Side-chain changes in a minibinder designed against CobU

The target is the cobalamin biosynthesis protein CobU from Eubacteriales.

Target sequence: MELIIGGAYQGKLRYVRKKFNLNDEEILFCNEQNPEGKRAVCGFHLLVRQWLVDGLIPLEETRKISAEIIICDEIGNGIVPMDSFERQWREECGRCCTALAKKADTVTRIFCSLPTKIKG

Starting binder: SSLSKLILLMEAIFLKFAKGYTGGKTVEKTVEDKKYKVILLTKREYDEERKVYYFPIKVIIYENGEKIIENTAKYYPNGYGYSNN

Backbone model:
């Protein structure tokens, strides 16, 4: 499994499309919620948010993802939000992303369209 | 690669000062007999559609005096997480 991380608008999806030669049918886009049958997940942080809204346990749902490629925004690097749900979301994204990084063959960070491999 | 380590350093520096700074940062380093100059330019801006402040970023990289990279991005410190741009 390949993990791609970085802030929003850093060029993560463009990088993944080119590196892995993916077509649109193989990608779960950020406005979609069912990762079944997808090779790549765009916006893993948004799946975590939906799982929290649905009362699910994000770590357990993360284990069910079989996608080869996972793209996640690093949402914990900014201003700490006042709202308790927003804080919970950031914490759960961090926990899930750490679990993914331990499982991943590679971890690549994207900053300003510049990829840096930090694992593998 | 050593260039990758330099990019990570520039990102780390940017994230530390982005909260209140407008301007740029320049880092120079020789890596494996190549001279790199990395320039990061940013300033705080207001996004009218999202009603939040953000930081447009430009990164310019020179290798032995030749510009090899000029990239742009945006950083939203509020963790604006929708990649539906």
């Amino acid at each position: 499994m390949e993990l791609i991380i970085g802030g929003a608008y850093q060029g993560k999806l463009r990088y993944v499309r080119k590196k892995f030669n993916l077509n649109d049918e193989e990608i779960l886009f950020c406005n979609e919620q069912n990762p079944e049958g997808k090779r790549a997940v765009c916006g893993f942080h948004l799946l975590v948010r939906q799982w929290l809204v649905d009362g699910l346990i994000p770590l357990e749902e993360t284990r069910k993802i079989s996608a080869e490629i996972i793209i996640c925004d690093e949402i914990g690097n900014g201003i700490v939000p006042m709202d308790s749900f927003e804080r919970q979301w950031r914490e759960e994204c961090g926990r899930c992303c750490t679990a993914l990084a331990k499982k991943a063959d590679t971890v690549t960070r994207i900053f300003c369209s510049l990829p840096t491999k930090i694992k593998g | 690669s050593s260039l990758s380590k330099l990019i990570l350093l520039m990102e780390a520096i940017f994230l530390k000062f982005a909260k209140g700074y407008t301007g740029g940062k320049t880092v120079e380093k020789t890596v494996e007999d190549k001279k790199y100059k990395v320039i990061l330019l940013t300033k705080r801006e207001y996004d009218e559609e999202r009603k939040v402040y953000y930081f447009p970023i430009k990164v310019i990289i020179y290798e032995n005096g030749e510009k090899i990279i000029e990239n742009t991005a945006k950083y939203y410190p509020n963790g604006y997480g929708y990649s539906n741009n």

All structures and outcomes described here are predicted by computation, and none has been measured.

The first variant, I7D+I69T, replaces two binder isoleucines, in the first helix and fifth strand, that both rest against target L114. It is predicted to destabilize the complex severely. No reliable binding mode emerges, probably because a charged and a small polar side chain make poor partners for leucine. The starting binder remains the template, the best design so far and the one on which mutations are made.

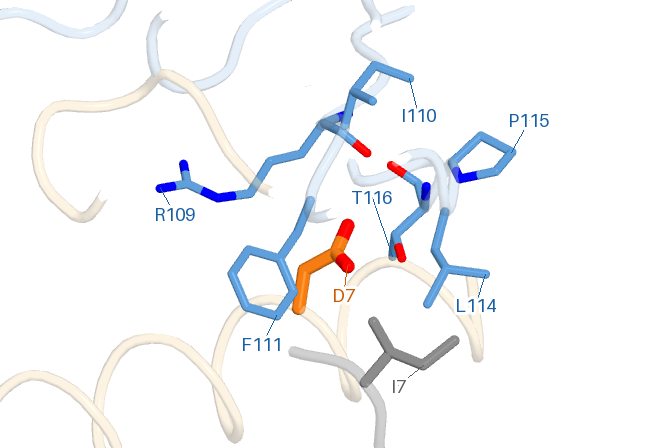
I7D overlaid on the earlier pose near target L114 and T116, with the old side chain gray, the new one orange and target residues blue. Each close-up shows one of several predicted models, with close polar atoms joined by dashes; the text follows the consensus of the predictions, so the two can differ.

L8T+V59Y+A73Y alters a helix leucine lying against target T116 and two strand residues that meet target C112, with A73 also reaching target Q10. The variant comes out far behind in the prediction and cannot be placed with confidence. Two tyrosines may be too bulky for the space around C112.

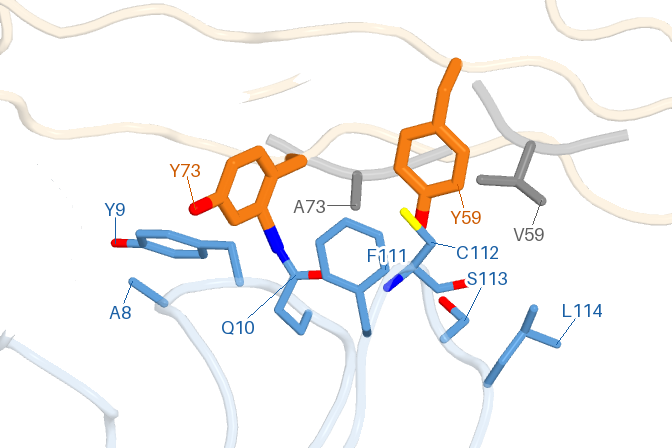
A73Y and V59Y near target Q10, F111 and C112.

In L40Q+K74I+G79A, the original strand residue L40 contacts target F111, while K74 lies along target Y9 and hydrogen-bonds through its backbone to target Q10. G79, in a loop, has no stable contact. These mutations are expected to reduce affinity. I74 keeps the backbone bond but leaves Y9, Q40 only grazes F111, and A79 brushes target A8 and I75. Poorer packing on the two aromatic rings is a plausible cause.

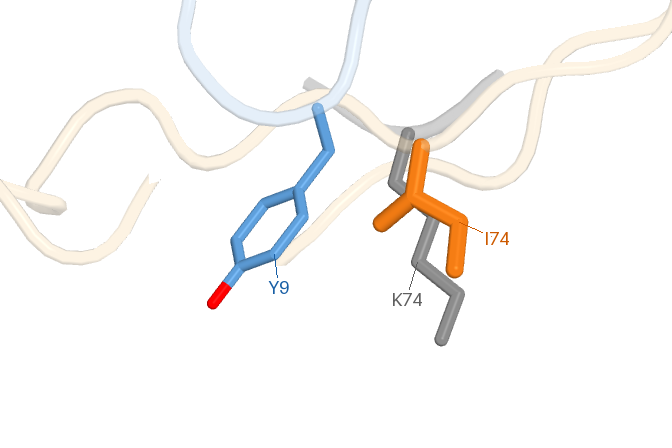
K74I beside target Y9.

K16D+V52A+E66K changes residues in the first helix and the fourth and fifth strands, none in steady contact with the target. It is predicted to stabilize the complex and becomes the template. The new residues make no steady contacts either, so any benefit is presumably indirect, perhaps through the binder's fold or surface charge.

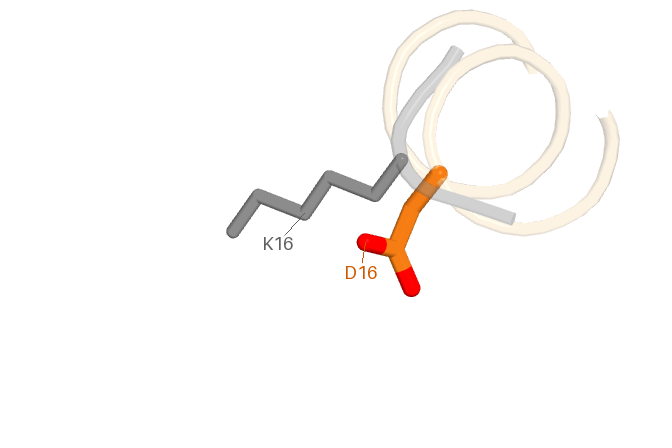
K16D, with no target residue close enough to be drawn.

I69M+N71L+N85S changes I69, on target L114, its strand neighbor N71, which hydrogen-bonds to the backbone of target C112, and the terminal N85, on target Y9. A large reduction in affinity is expected. The model finds no dependable pose. Leucine cannot reproduce the asparagine's side-chain hydrogen bond, which may account for part of the loss.

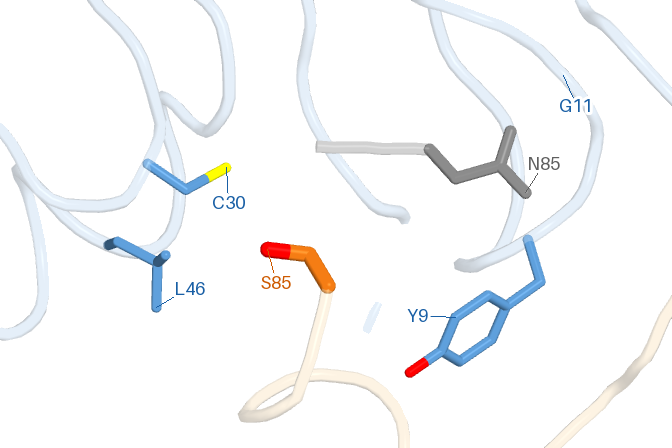
N85S overlaid on the earlier pose near target Y9.

F14R+L15A+Y80K replaces the helix residue F14, which sits against target F111, along with L15 and Y80, which lightly touch target N77 and target A8 and D73, respectively. The prediction puts it well behind the template, with its position on the target unresolved. Trading an aromatic pairing for a charge probably hurts, although the other mutations also remove nonpolar surface.

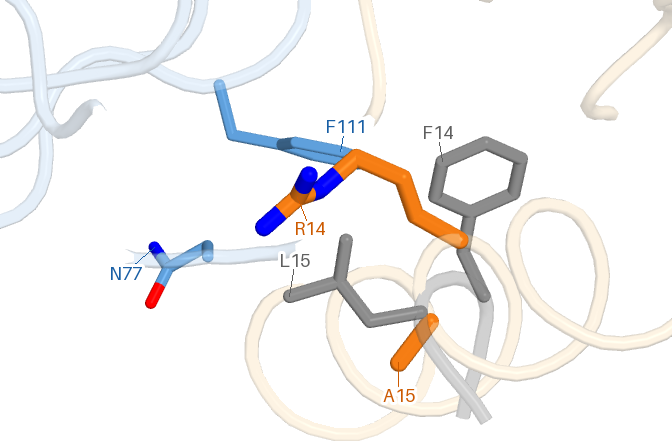
F14R and L15A near target F111 and N77.

L40I+I69L+Y75M involves the strand residues on target F111 and L114, plus a tyrosine that skims target N77 and G78. It is predicted to destabilize the complex greatly, and no trustworthy pose results. All the replacements are hydrophobic, which suggests that side-chain shape matters as well as nonpolar character.

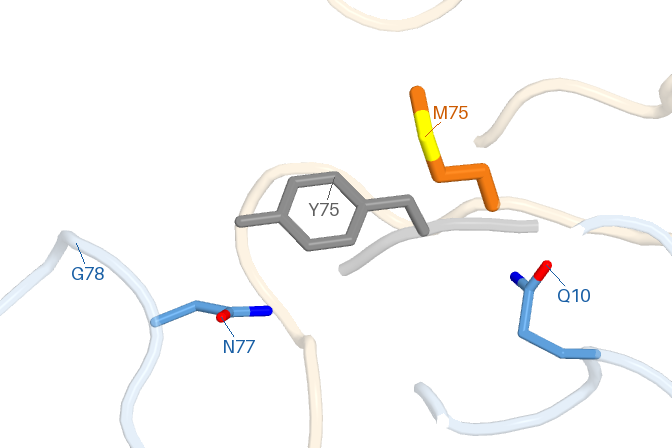
Y75M near target Q10, N77 and G78.

In E11K+N71E, the original helix glutamate forms a salt bridge with target R109 and touches target F111, and N71 bonds to the target C112 backbone. The variant falls far behind in the prediction, without a settled binding mode. Lysine would be expected to repel R109, and glutamate lacks the amide hydrogens that asparagine can donate, so either could be responsible.

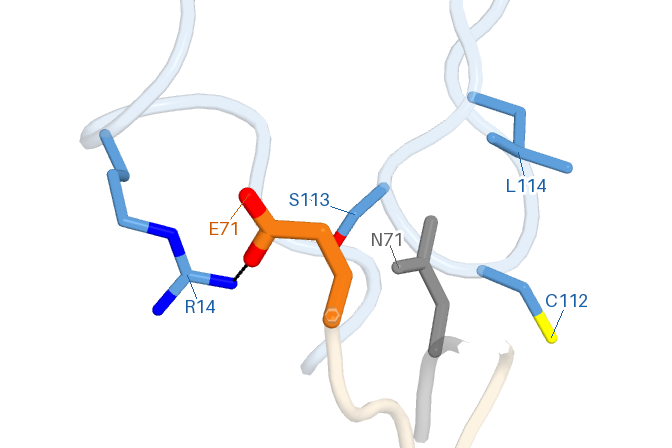
N71E near target C112, S113 and L114.

L15T+P77W+N84K changes L15, at the edge of target N77, and two loop residues. P77 packs against target I79 and pairs with its backbone. N84 nestles among target L13, F29 and C30, hydrogen-bonding to the C30 backbone. Affinity is expected to drop sharply. The binder is not confidently docked, possibly because the larger residues disturb the loop's fit.

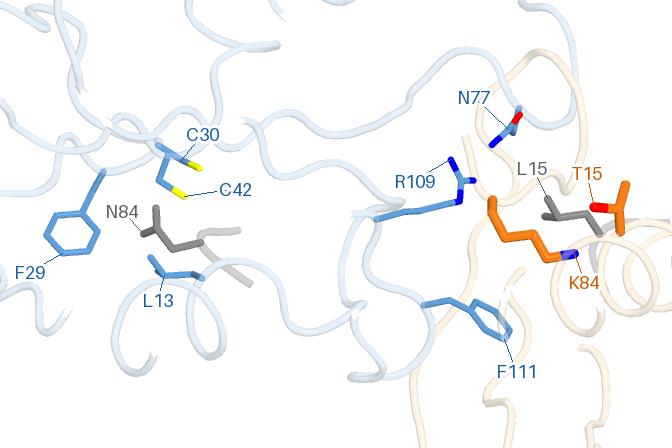
N84K and L15T overlaid on the earlier pose near target L13, F29, C30 and N77.

N84A+N85R replaces the same N84 and its neighbor on target Y9. Predicted affinity is essentially unchanged, and the template is retained. A84 only brushes target L13, C30 and C42, and R85 scarcely reaches Y9. Binder V59 gains target L114, while binder A73 and K74 lose target Q10 and Y9, respectively. The terminal asparagines thus appear dispensable, despite their contacts.

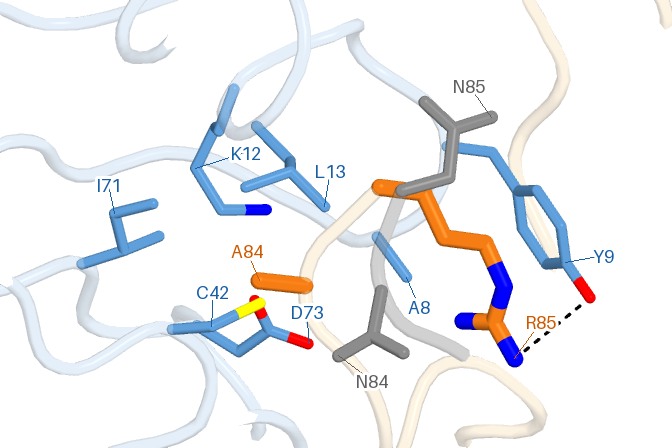
N85R and N84A near target Y9, L13 and C42.

L15T+L40V+N84F shortens the leucines near target N77 and on target F111, and puts a ring at the site by target L13, F29 and C30. It is predicted to destabilize the complex markedly, leaving no credible pose. Since alanine is tolerated at 84, crowding there or the shortened leucines are likelier causes than the missing asparagine.

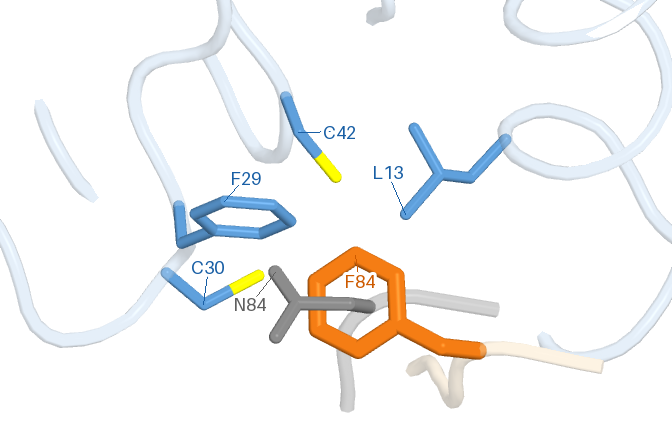
N84F near target L13, F29, C30 and C42.

R50A+T72I removes a loop arginine that hydrogen-bonds to target Y9 and a strand threonine in slight contact with target C112 and S113. It comes out far behind in the prediction, with an uncertain placement. Loss of the bond may contribute, but these modest contacts do not readily explain so large an effect.

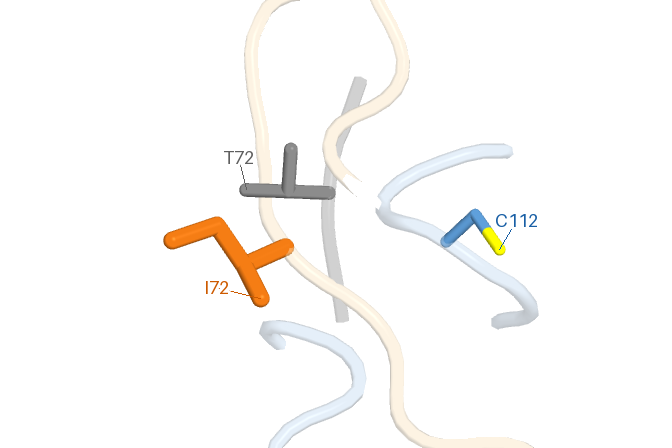
T72I beside target C112.

G24S+K34D changes two loop residues that have no lasting contact with the target. It is expected to enhance affinity and is carried forward as the template. Neither new residue engages the target, but binder L8 now reaches target I118, while binder A73 and K74 lose their packing on target Q10 and Y9. Altered loop flexibility or charge may shift how the binder sits.

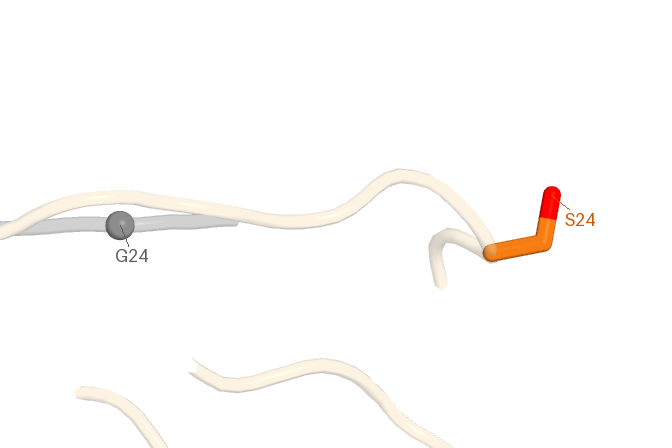
G24S, with the old binder overlaid on the new pose and no target residue close enough to be drawn.

L8I+Y75Q+N84G alters the leucine spanning target T116 and I118, the tyrosine bordering target N77 and G78, and the asparagine by target C30. It is predicted to destabilize the complex. I8 retains only T116, Q75 and G84 make glancing contacts, and binder I57 leaves target F111. Thinner hydrophobic packing is a likely contributor.

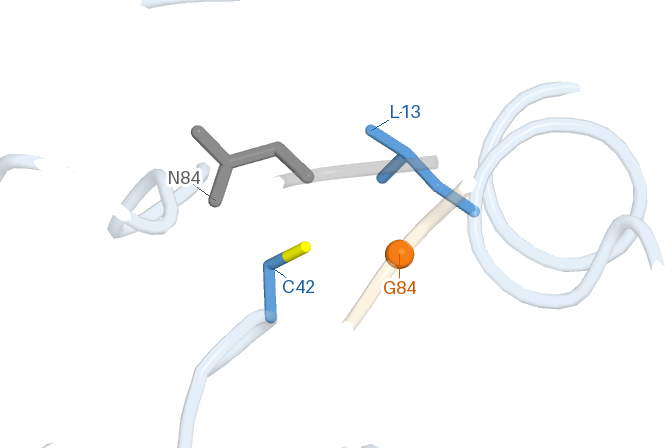
N84G near target L13 and C42, with the old binder overlaid on the new pose.

I39V+A73G trims a strand residue with no steady contact and the alanine on target C112. It comes out about level in the prediction, so the template stays. V39 remains off the interface, G73 only grazes C112, and binder K74 regains target Y9. The methyl group at 73 seems to add little.

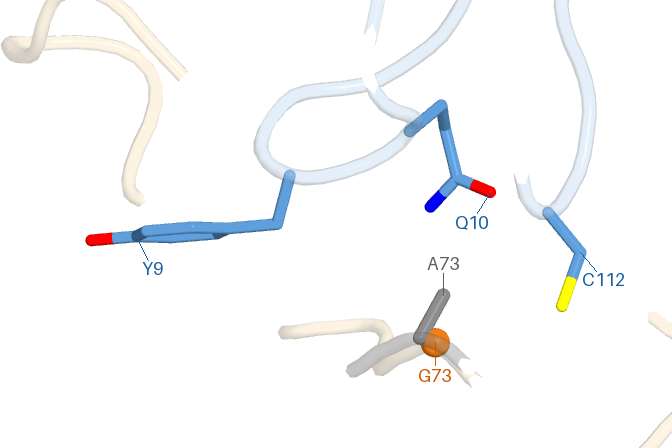
A73G near target Y9, Q10 and C112.

K19I+I69V changes a helix lysine that just reaches target N77 and the isoleucine on target L114. Little change in affinity is expected, and the mutations are not adopted. V69 still meets L114, I19 lies against target G78, and binder N71 gains target S113 as binder I57 loses target F111. Valine may suffice because it is both nonpolar and β-branched, a combination that threonine, methionine and leucine lack.

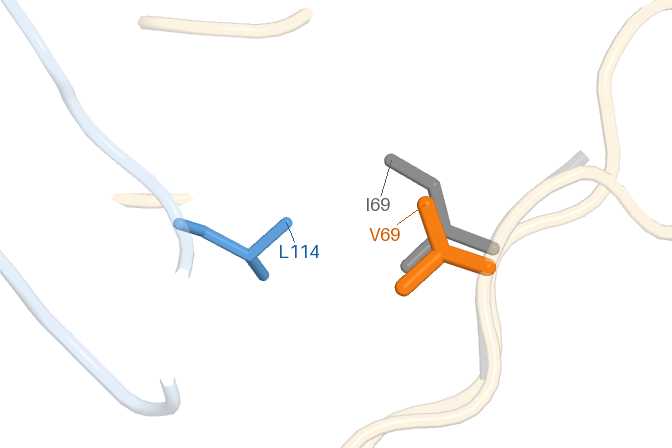
I69V beside target L114.

I57G+N78D+G81Y removes a strand side chain from target F111 and changes two loop residues: N78, marginally touching target I79, and G81, whose backbone hydrogen-bonds to target H45 and D73. The variant comes out behind in the prediction. G57 makes no steady contact, D78 stays peripheral, and Y81 meets target W89 instead of forming those bonds. Binder V59 takes up F111, but binder L40 leaves it and binder N84 leaves target L13. The new packing apparently cannot offset these losses.

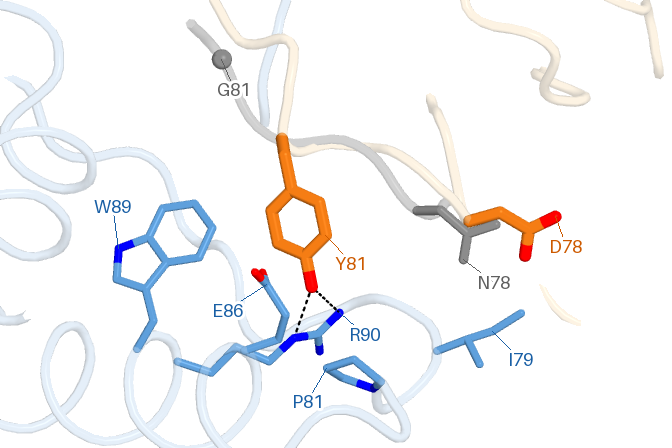
G81Y and N78D near target I79, E86 and W89, with the old binder overlaid on the new pose.

E11Q+L40F+Y75D changes the glutamate that pairs with target R109 but also lies near the like-charged target E74, along with L40 on target F111 and Y75 by target N77. It is expected to reduce affinity greatly. Q11 and F40 keep their packing partners, but the salt bridge is gone, and D75 only skims target G7, A8 and Q10. Binder I57 gains target C112, while binder G81 and N84 lose target H45 and L13. Relief from E74 seems insufficient to compensate.

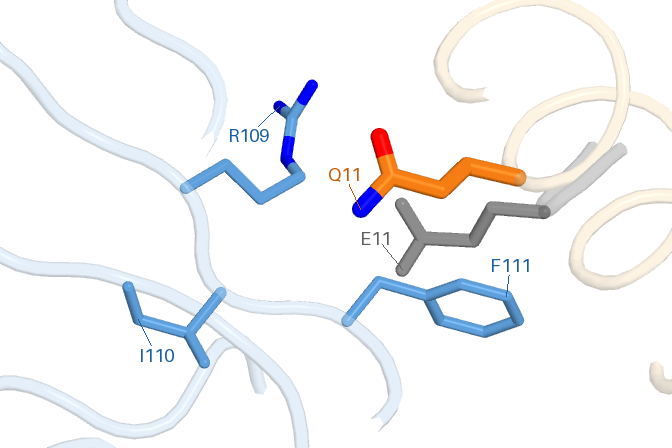
E11Q near target R109, I110 and F111.

R50K+A73D+N85Q replaces R50, now only lightly touching target Y9, A73 on target C112, and N85 on Y9. Strong destabilization of the complex is predicted. K50 packs against Y9 and hydrogen-bonds to it, and D73 meets target Q10 and C112. However, Q85 only brushes target L13, and binder I57 and N84 lose target F111 and L13. Partly burying a charge at 73 may outweigh the added contacts.

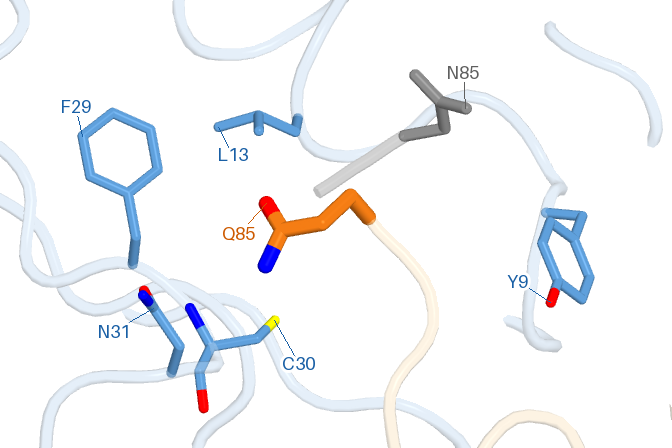
N85Q near target Y9, L13 and C30.

The best design overall is the starting binder with K16D+V52A+E66K and G24S+K34D, which comes out far ahead of the start in the prediction and has a confidently modelled interface. None of these mutations makes steady contact with the target.

Final binder: SSLSKLILLMEAIFLDFAKGYTGSKTVEKTVEDDKYKVILLTKREYDEERKAYYFPIKVIIYENGKKIIENTAKYYPNGYGYSNN

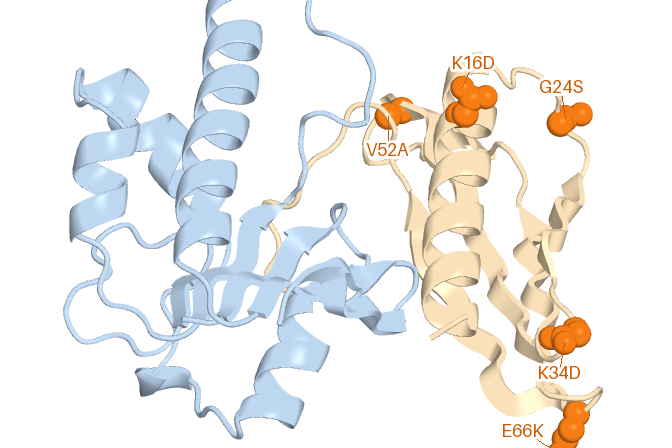
The whole final complex, with the target pale blue, the binder pale orange and side chains that differ from the start as orange spheres.

Because mutations were always combined, preferences at single positions remain inferences. The predictions favor a well-fitted nonpolar face over the target segment from F111 to I118. Binder F14, L40 and I57 cover F111, binder I7, V59, I61 and an isoleucine or valine at 69 surround L114, and binder L8 spans T116 and I118. They also favor an acid at binder position 11 opposite target R109, an asparagine at 71 for the target C112 backbone, and alanine or glycine at 73.

In the binder's terminal loop, the favored design keeps Y76 on target Y9, Y80 on target I75 and W89 with a hydrogen bond to target E86, and Y82 on target L46. Glycine at 81 bonds through its backbone to target H45 and D73, while positions 84 and 85 tolerate some change. The predictions argue against polar or reshaped side chains on F111, charge against L114, bulk or charge beside C112, and loss of the salt bridge. They favor preserving this interface and seeking gains at positions outside it.